Side-chain substitutions in a minibinder against a DUF6932 family protein

The binder covers a mostly helical surface of its target, a DUF6932 family protein from Rhodobacterales. This surface presents a phenylalanine, leucines and a histidine, bordered by lysines, small polar residues and an acidic loop.

Target sequence: MIRIKFDYAPILAPGRHNVSKSEFTRLFVTGRGPRRLELNFSLHKLMLELEALGILCEVWVNGSFACEKQSPSDVDVVVVVWHEVFVSLSNAAKDFLYTLQVPEEKYDGCIDAFLCVEYPKDHELYEYDNPEDWAQTFGSENSDEWLKGFAVLEIGTQS

Starting minibinder, 77 residues: MSKAEKAREEFLDAIDKIVKKYGEENLEEIEKEVKERFGEEAADIARLYVEFSMAGYLEEFKKQMEKYDKDYEKAVQ

The predicted pose of the binder on its target:
Amino acid sequence: MIRIKFDYAPILAPGRHNVSKSEFTRLFVTGRGPRRLELNFSLHKLMLELEALGILCEVWVNGSFACEKQSPSDVDVVVVVWHEVFVSLSNAAKDFLYTLQVPEEKYDGCIDAFLCVEYPKDHELYEYDNPEDWAQTFGSENSDEWLKGFAVLEIGTQS
Amino acid sequence: MSKAEKAREEFLDAIDKIVKKYGEENLEEIEKEVKERFGEEAADIARLYVEFSMAGYLEEFKKQMEKYDKDYEKAVQ
Repeated sequence: MIRIKFDYAPILAPGRHNVSKSEFTRLFVTGRGPRRLELNFSLHKLMLELEALGILCEVWVNGSFACEKQSPSDVDVVVVVWHEVFVSLSNAAKDFLYTLQVPEEKYDGCIDAFLCVEYPKDHELYEYDNPEDWAQTFGSENSDEWLKGFAVLEIGTQS
Repeated sequence: MSKAEKAREEFLDAIDKIVKKYGEENLEEIEKEVKERFGEEAADIARLYVEFSMAGYLEEFKKQMEKYDKDYEKAVQ
């Protein structure tokens, strides 16, 4: 028996969508009610902390926030960090990333975040944690296989 | 009034003038000018300001900014 999960239409076509912070706000926040304003503020706090710690990464956004739901309860995110970047991080930055998955009151319950350390496909750790598994999860909302897009925000720049 | 509170008021006044210059619907132009004058973090804050302003929730924005400032002050202490 298939459980129907689609309560709300997706905002983005299936696949990965690289967006600026301005484009993200226009797509998911503008004119969409006060809950999304609150959630977006908390998401910006997360992004600012990642930037302050020097964590070059991507923030992937999925869940009801990426759908036409008016009042989502939280923002589902994955913080994707290239493995060579990850190993070079300070202990403070690594500690921050490791605590993303602990239940937190840091963002008033607004952010549901996971860490993904990205390895190349030929790396021995690729099979244990990789962005393709997260892309498949974020692209498939339910057992009906109704695929949806997810948003990608780039954090920091290499210079 | 503290030095930090005065700086925040002056910054928000500057943001408001830039918003009025371009109009609330022209977020990209607002963000570009704020980024050029005050940097990328300021542009992020300006984006948040505009969205709260357009929705009529500036009082809530001020509450969120006060909470943010307090969390930063504690981290520095």

Binder helices 3 and 4 lie across target L37, F41, H44, K45 and L48, with polar contacts extending to target K21, S22, T30 and D108. Every complex described here is a computed model, and every outcome is a prediction drawn from those models rather than a measurement. Each design is made from, and compared with, the best design so far, called the baseline.

Design 1. The substitution R to Y at position 47 scores far below the starting baseline. Binder R47, on helix 3, rests against target K21 and T25 and hydrogen bonds to target H44. With tyrosine, the model finds no reliable placement for the binder. A rigid ring probably cannot reproduce the reach and hydrogen bonding of arginine.

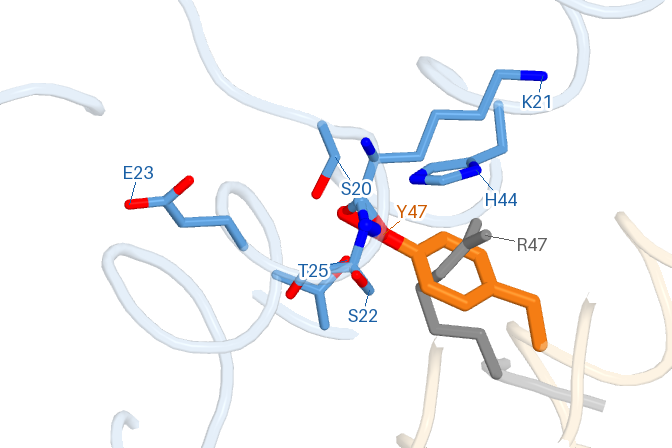
R to Y at position 47, with the old side chain in gray, the new one in orange, and target residues including K21, T25 and H44 in blue. Each close-up shows one of several predicted models, with close polar atoms joined by dashes; the text counts only contacts that most of the models share.

Design 2. With Y to W at position 68, the binder is predicted to bind more tightly. On helix 4, the tyrosine touches only target K45, whereas tryptophan also reaches target F41 and L48. Binder D44 gains a contact with target L48 too. The larger ring appears to cover more of this nonpolar patch, and W68 enters the baseline.

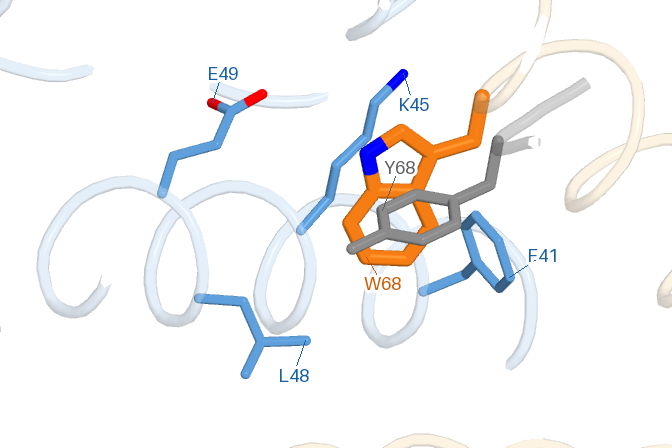
Y to W at position 68, beside target F41, K45, L48 and E49.

Design 3. Combining F to P at position 52 with Q to M at position 64 makes binding much less likely, by the model. Binder F52 lies against target L37 and F41, and binder Q64 also meets F41. The variant has no dependable pose. Proline removes the aromatic ring and may distort helix 3, although its effect cannot be separated from that of methionine.

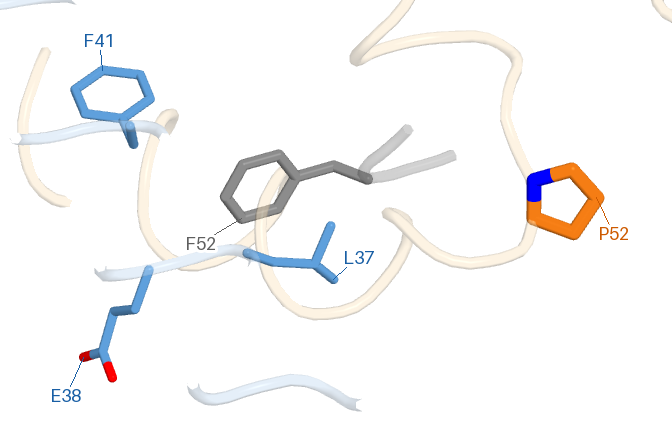
F to P at position 52, overlaid on the earlier pose near target L37, E38 and F41.

Design 4. F to A at position 52 and K to R at position 67 together score far below the baseline, and the binder's placement becomes uncertain. Arginine could in principle preserve the salt bridge from binder K67 to target D108. Alanine is too small to cover target L37 and F41 as phenylalanine does, which makes it the likelier cause.

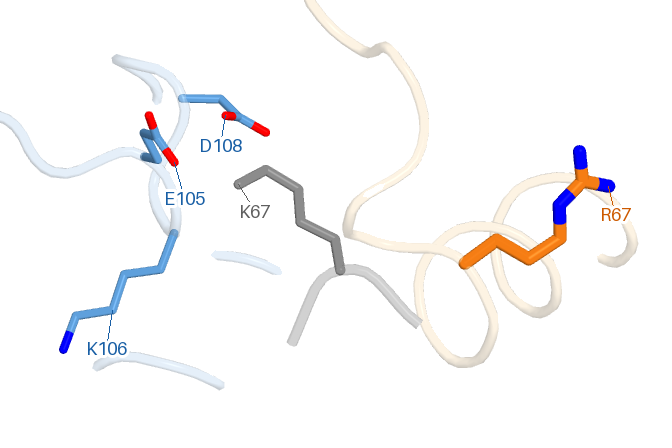
K to R at position 67, overlaid on the earlier pose near target E105, K106 and D108.

Design 5. A variant with L to M at position 48, E to D at position 51 and F to H at position 52 is predicted to bind far more weakly. In the baseline, binder L48 sits against target N40, F41 and H44, and binder E51 hydrogen bonds to target T30. No convincing complex forms in the model. Aspartate's shorter reach, histidine's polarity and methionine's different shape could each contribute.

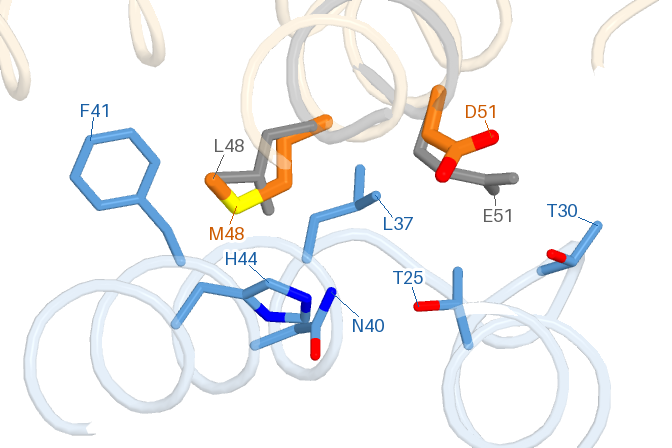
L to M at position 48 and E to D at position 51, superposed on the earlier pose with target T25, T30, F41 and H44.

Design 6. Changing L to Q at position 48, F to L at position 52 and M to R at position 65 puts the design far below the baseline. All three original side chains touch target F41, and the altered binder cannot be placed reliably. Polar glutamine, charged arginine and a smaller leucine probably make poor surroundings for that ring.

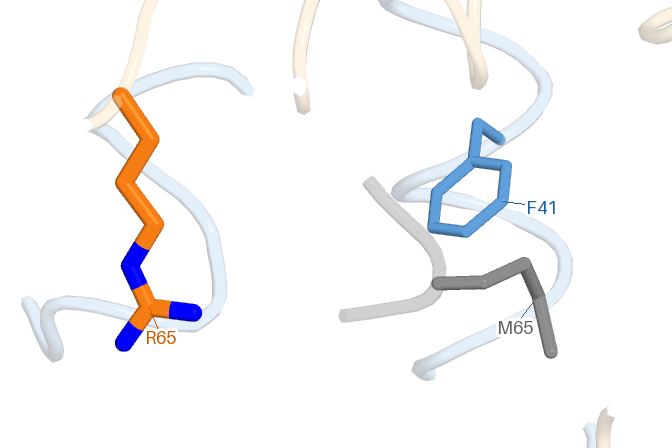
M to R at position 65, superposed on the earlier pose beside target F41.

Design 7. With E to I at position 41, W to G at position 68 and D to E at position 71, the model rates binding as less likely. Isoleucine keeps the contact with target L48. Glycine gives up the tryptophan's packing against target F41, K45 and L48, and binder E71 does not maintain the salt bridge that D71 makes with target K45. Binder R47 also comes near the like charge of target K21. The lost helix 4 contacts plausibly explain the decline.

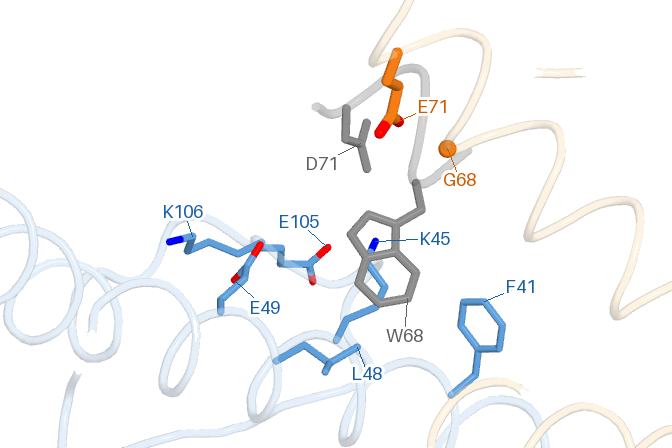
W to G at position 68 and D to E at position 71, with target residues including F41, K45 and L48.

Design 8. E to R at position 51, F to I at position 52 and F to L at position 61 give much weaker predicted binding, with no well-defined pose. The first reverses the charge of the side chain that meets target T25 and T30. The others replace aromatic rings next to target F41 with smaller groups. Either kind of change could be responsible.

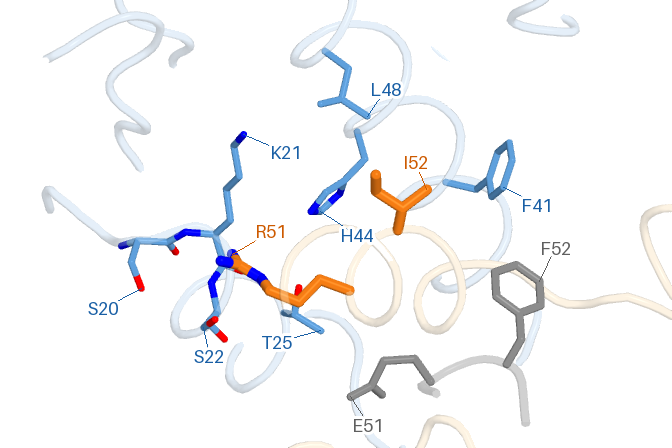
F to I at position 52 and E to R at position 51, laid over the earlier pose with target K21, T25, F41 and H44.

Design 9. The pairing of E to Q at position 41 with L to E at position 48 scores far below the baseline. Binder E41 touches target L48, and glutamine is similar in size. The more drastic change puts a carboxylate where binder L48 fits against target N40, F41 and H44. The cost of burying that charge may be why the model cannot settle on a complex.

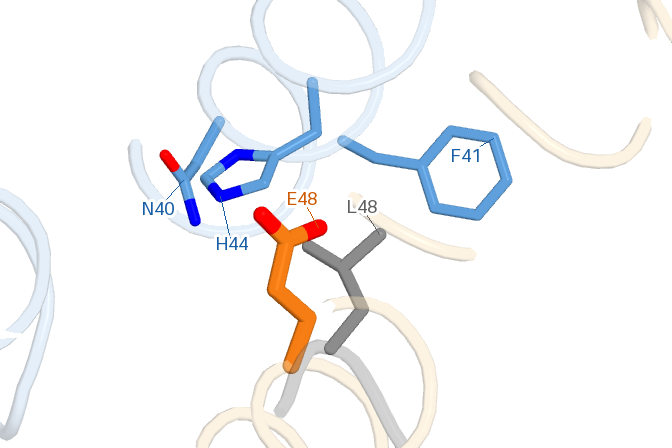
L to E at position 48, laid over the earlier pose beside target N40, F41 and H44.

Design 10. After R to K at position 47 and K to I at position 67, binding is far less likely by the model, and no trustworthy pose remains. In this baseline, binder R47 hydrogen bonds to both target S22 and H44. Lysine keeps the charge but lacks the broad guanidinium group, while isoleucine cannot form a salt bridge with target D108. Both losses may matter.

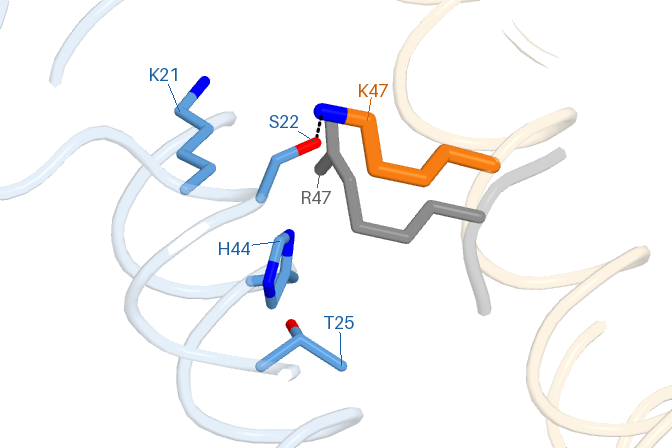
R to K at position 47, with target K21, S22, T25 and H44.

Design 11. On its own, E to S at position 51 is predicted to weaken binding greatly. Binder E51 lies along target T25 and T30 and hydrogen bonds to the latter. With serine, the binder has no assured position on the target. Serine can also form hydrogen bonds, so the result suggests that glutamate's length, its carboxylate or both are needed.

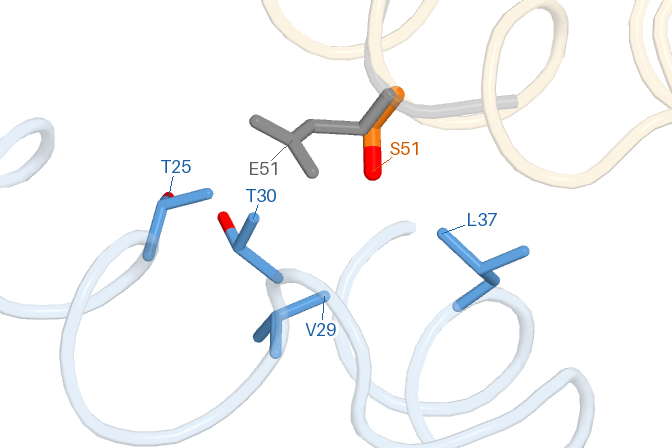
E to S at position 51, overlaid on the earlier pose near target T25, V29, T30 and L37.

Design 12. E to M at position 41 and Q to L at position 64 together score above the baseline. The partners are unchanged, with binder position 41 meeting target L48 and binder position 64 meeting target F41. Nonpolar side chains presumably suit these hydrophobic partners better, though neither substitution can be credited alone. Both join W68 in the baseline.

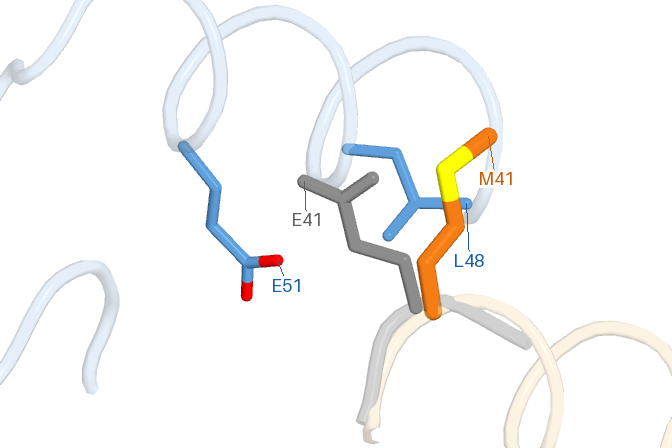
E to M at position 41, beside target L48 and E51.

Design 13. The substitution E to T at position 60 scores about level with the baseline. Neither side chain at this helix 4 position makes a lasting contact with the target, which is consistent with the negative charge mattering little here. The baseline keeps E60.

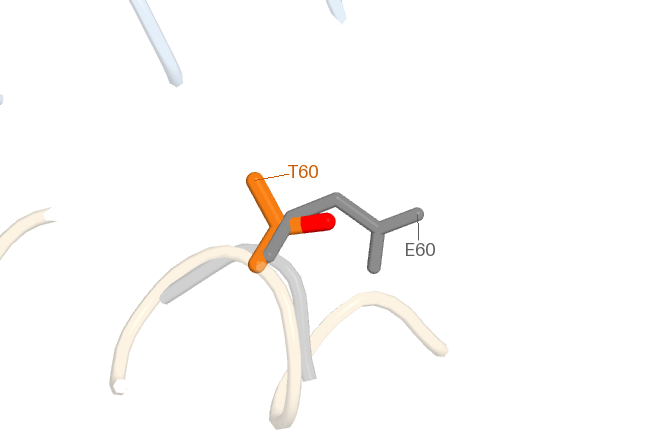
E to T at position 60, with no target residue near enough to be drawn.

Design 14. With L to Q at position 48 and G to Q at position 56, the design is predicted to bind much more weakly, and its pose is unresolved. A polar amide replaces the leucine that fits against target N40, F41 and H44, a likely source of the loss. Binder G56 has no persistent target contact, but replacing a loop glycine could also strain the turn between helices 3 and 4.

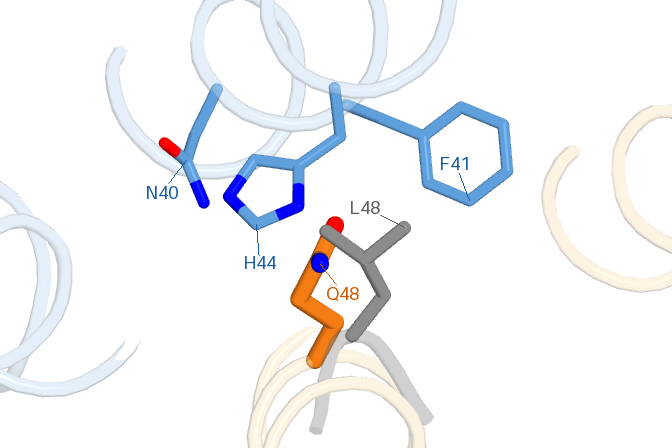
L to Q at position 48, beside target N40, F41 and H44.

Design 15. E to Q at position 40, M to A at position 41 and V to L at position 76 make binding more likely, by the model. Binder positions 40 and 76 have no consistent target contact before or after. Alanine only grazes target L48, against which methionine packs, while binder R47 gains packing against target S22. These contacts do not readily explain the improvement. All three substitutions pass into the baseline.

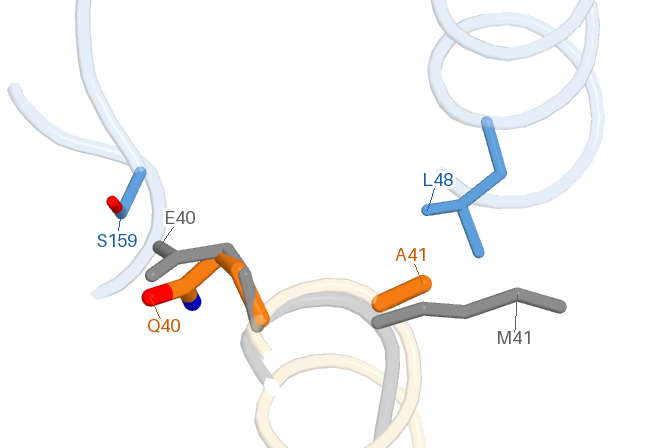
M to A at position 41 and E to Q at position 40, with target L48 and S159.

Design 16. A design carrying A to M at position 55, L to F at position 64 and K to R at position 67 scores far below the baseline. Binder A55 just brushes target L37, binder L64 rests on target F41, and binder K67 pairs with target D108. Each replacement is larger, so crowding may explain why no reliable complex emerges, but the individual effects are unknown.

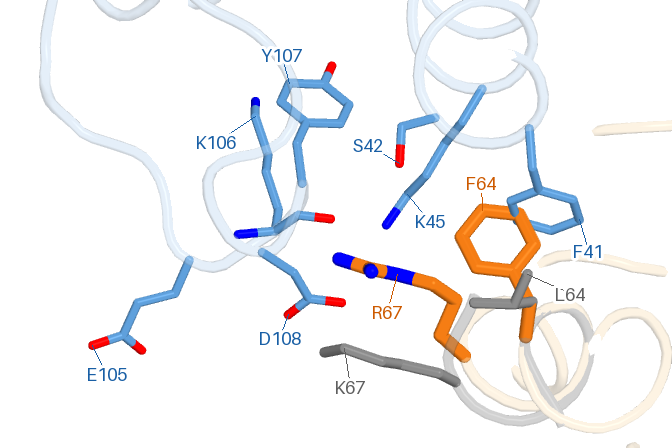
K to R at position 67 and L to F at position 64, superposed on the earlier pose with target F41, K45 and D108.

Design 15 is the best overall, scoring far above the starting binder with a confidently modelled interface. It differs from the start by E to Q at position 40, E to A at position 41, Q to L at position 64, Y to W at position 68 and V to L at position 76.

Final sequence: MSKAEKAREEFLDAIDKIVKKYGEENLEEIEKEVKERFGQAAADIARLYVEFSMAGYLEEFKKLMEKWDKDYEKALQ

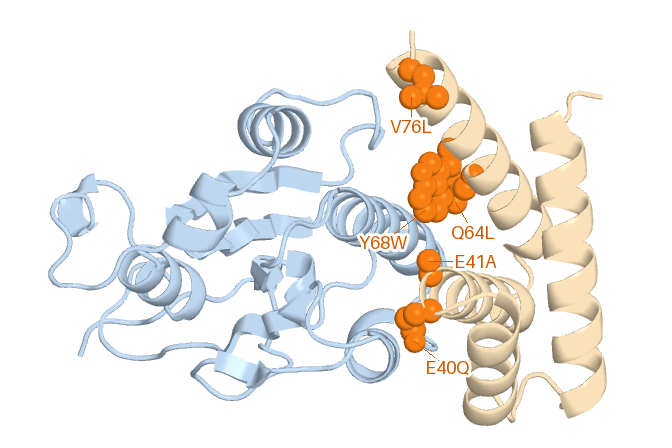
The whole final complex, with the target in pale blue, the binder in pale orange and the side chains that differ from the start as orange spheres.

The predictions favor a binder that surrounds target F41 with nonpolar side chains, here L48, F52, F61, L64, M65 and W68, while binder Y57 covers target P34 and L37. Tryptophan at position 68, spanning target F41, K45 and L48, is the only gain traced to a single substitution. Leucine at position 64 is favored as part of a pair, and binder position 41 does not appear to need a large side chain. Every design that replaces binder L48 or F52 scores far lower, although each also carries other changes.

Around this core, the predictions favor long, charged side chains that can hydrogen bond: arginine at position 47 for target S22 and H44, and glutamate at position 51 for target T30. Replacing either alone brings a large predicted loss. The best design also keeps salt bridges from binder D44, K67 and D71 to target K21, D108 and K45, respectively, though none is tested in isolation. By these models, the changes to avoid are polar or charged residues at binder position 48, loss of the large rings at positions 52 and 68, shorter or stiffer replacements at positions 47 and 51, and added bulk at positions 55, 64 and 67 together.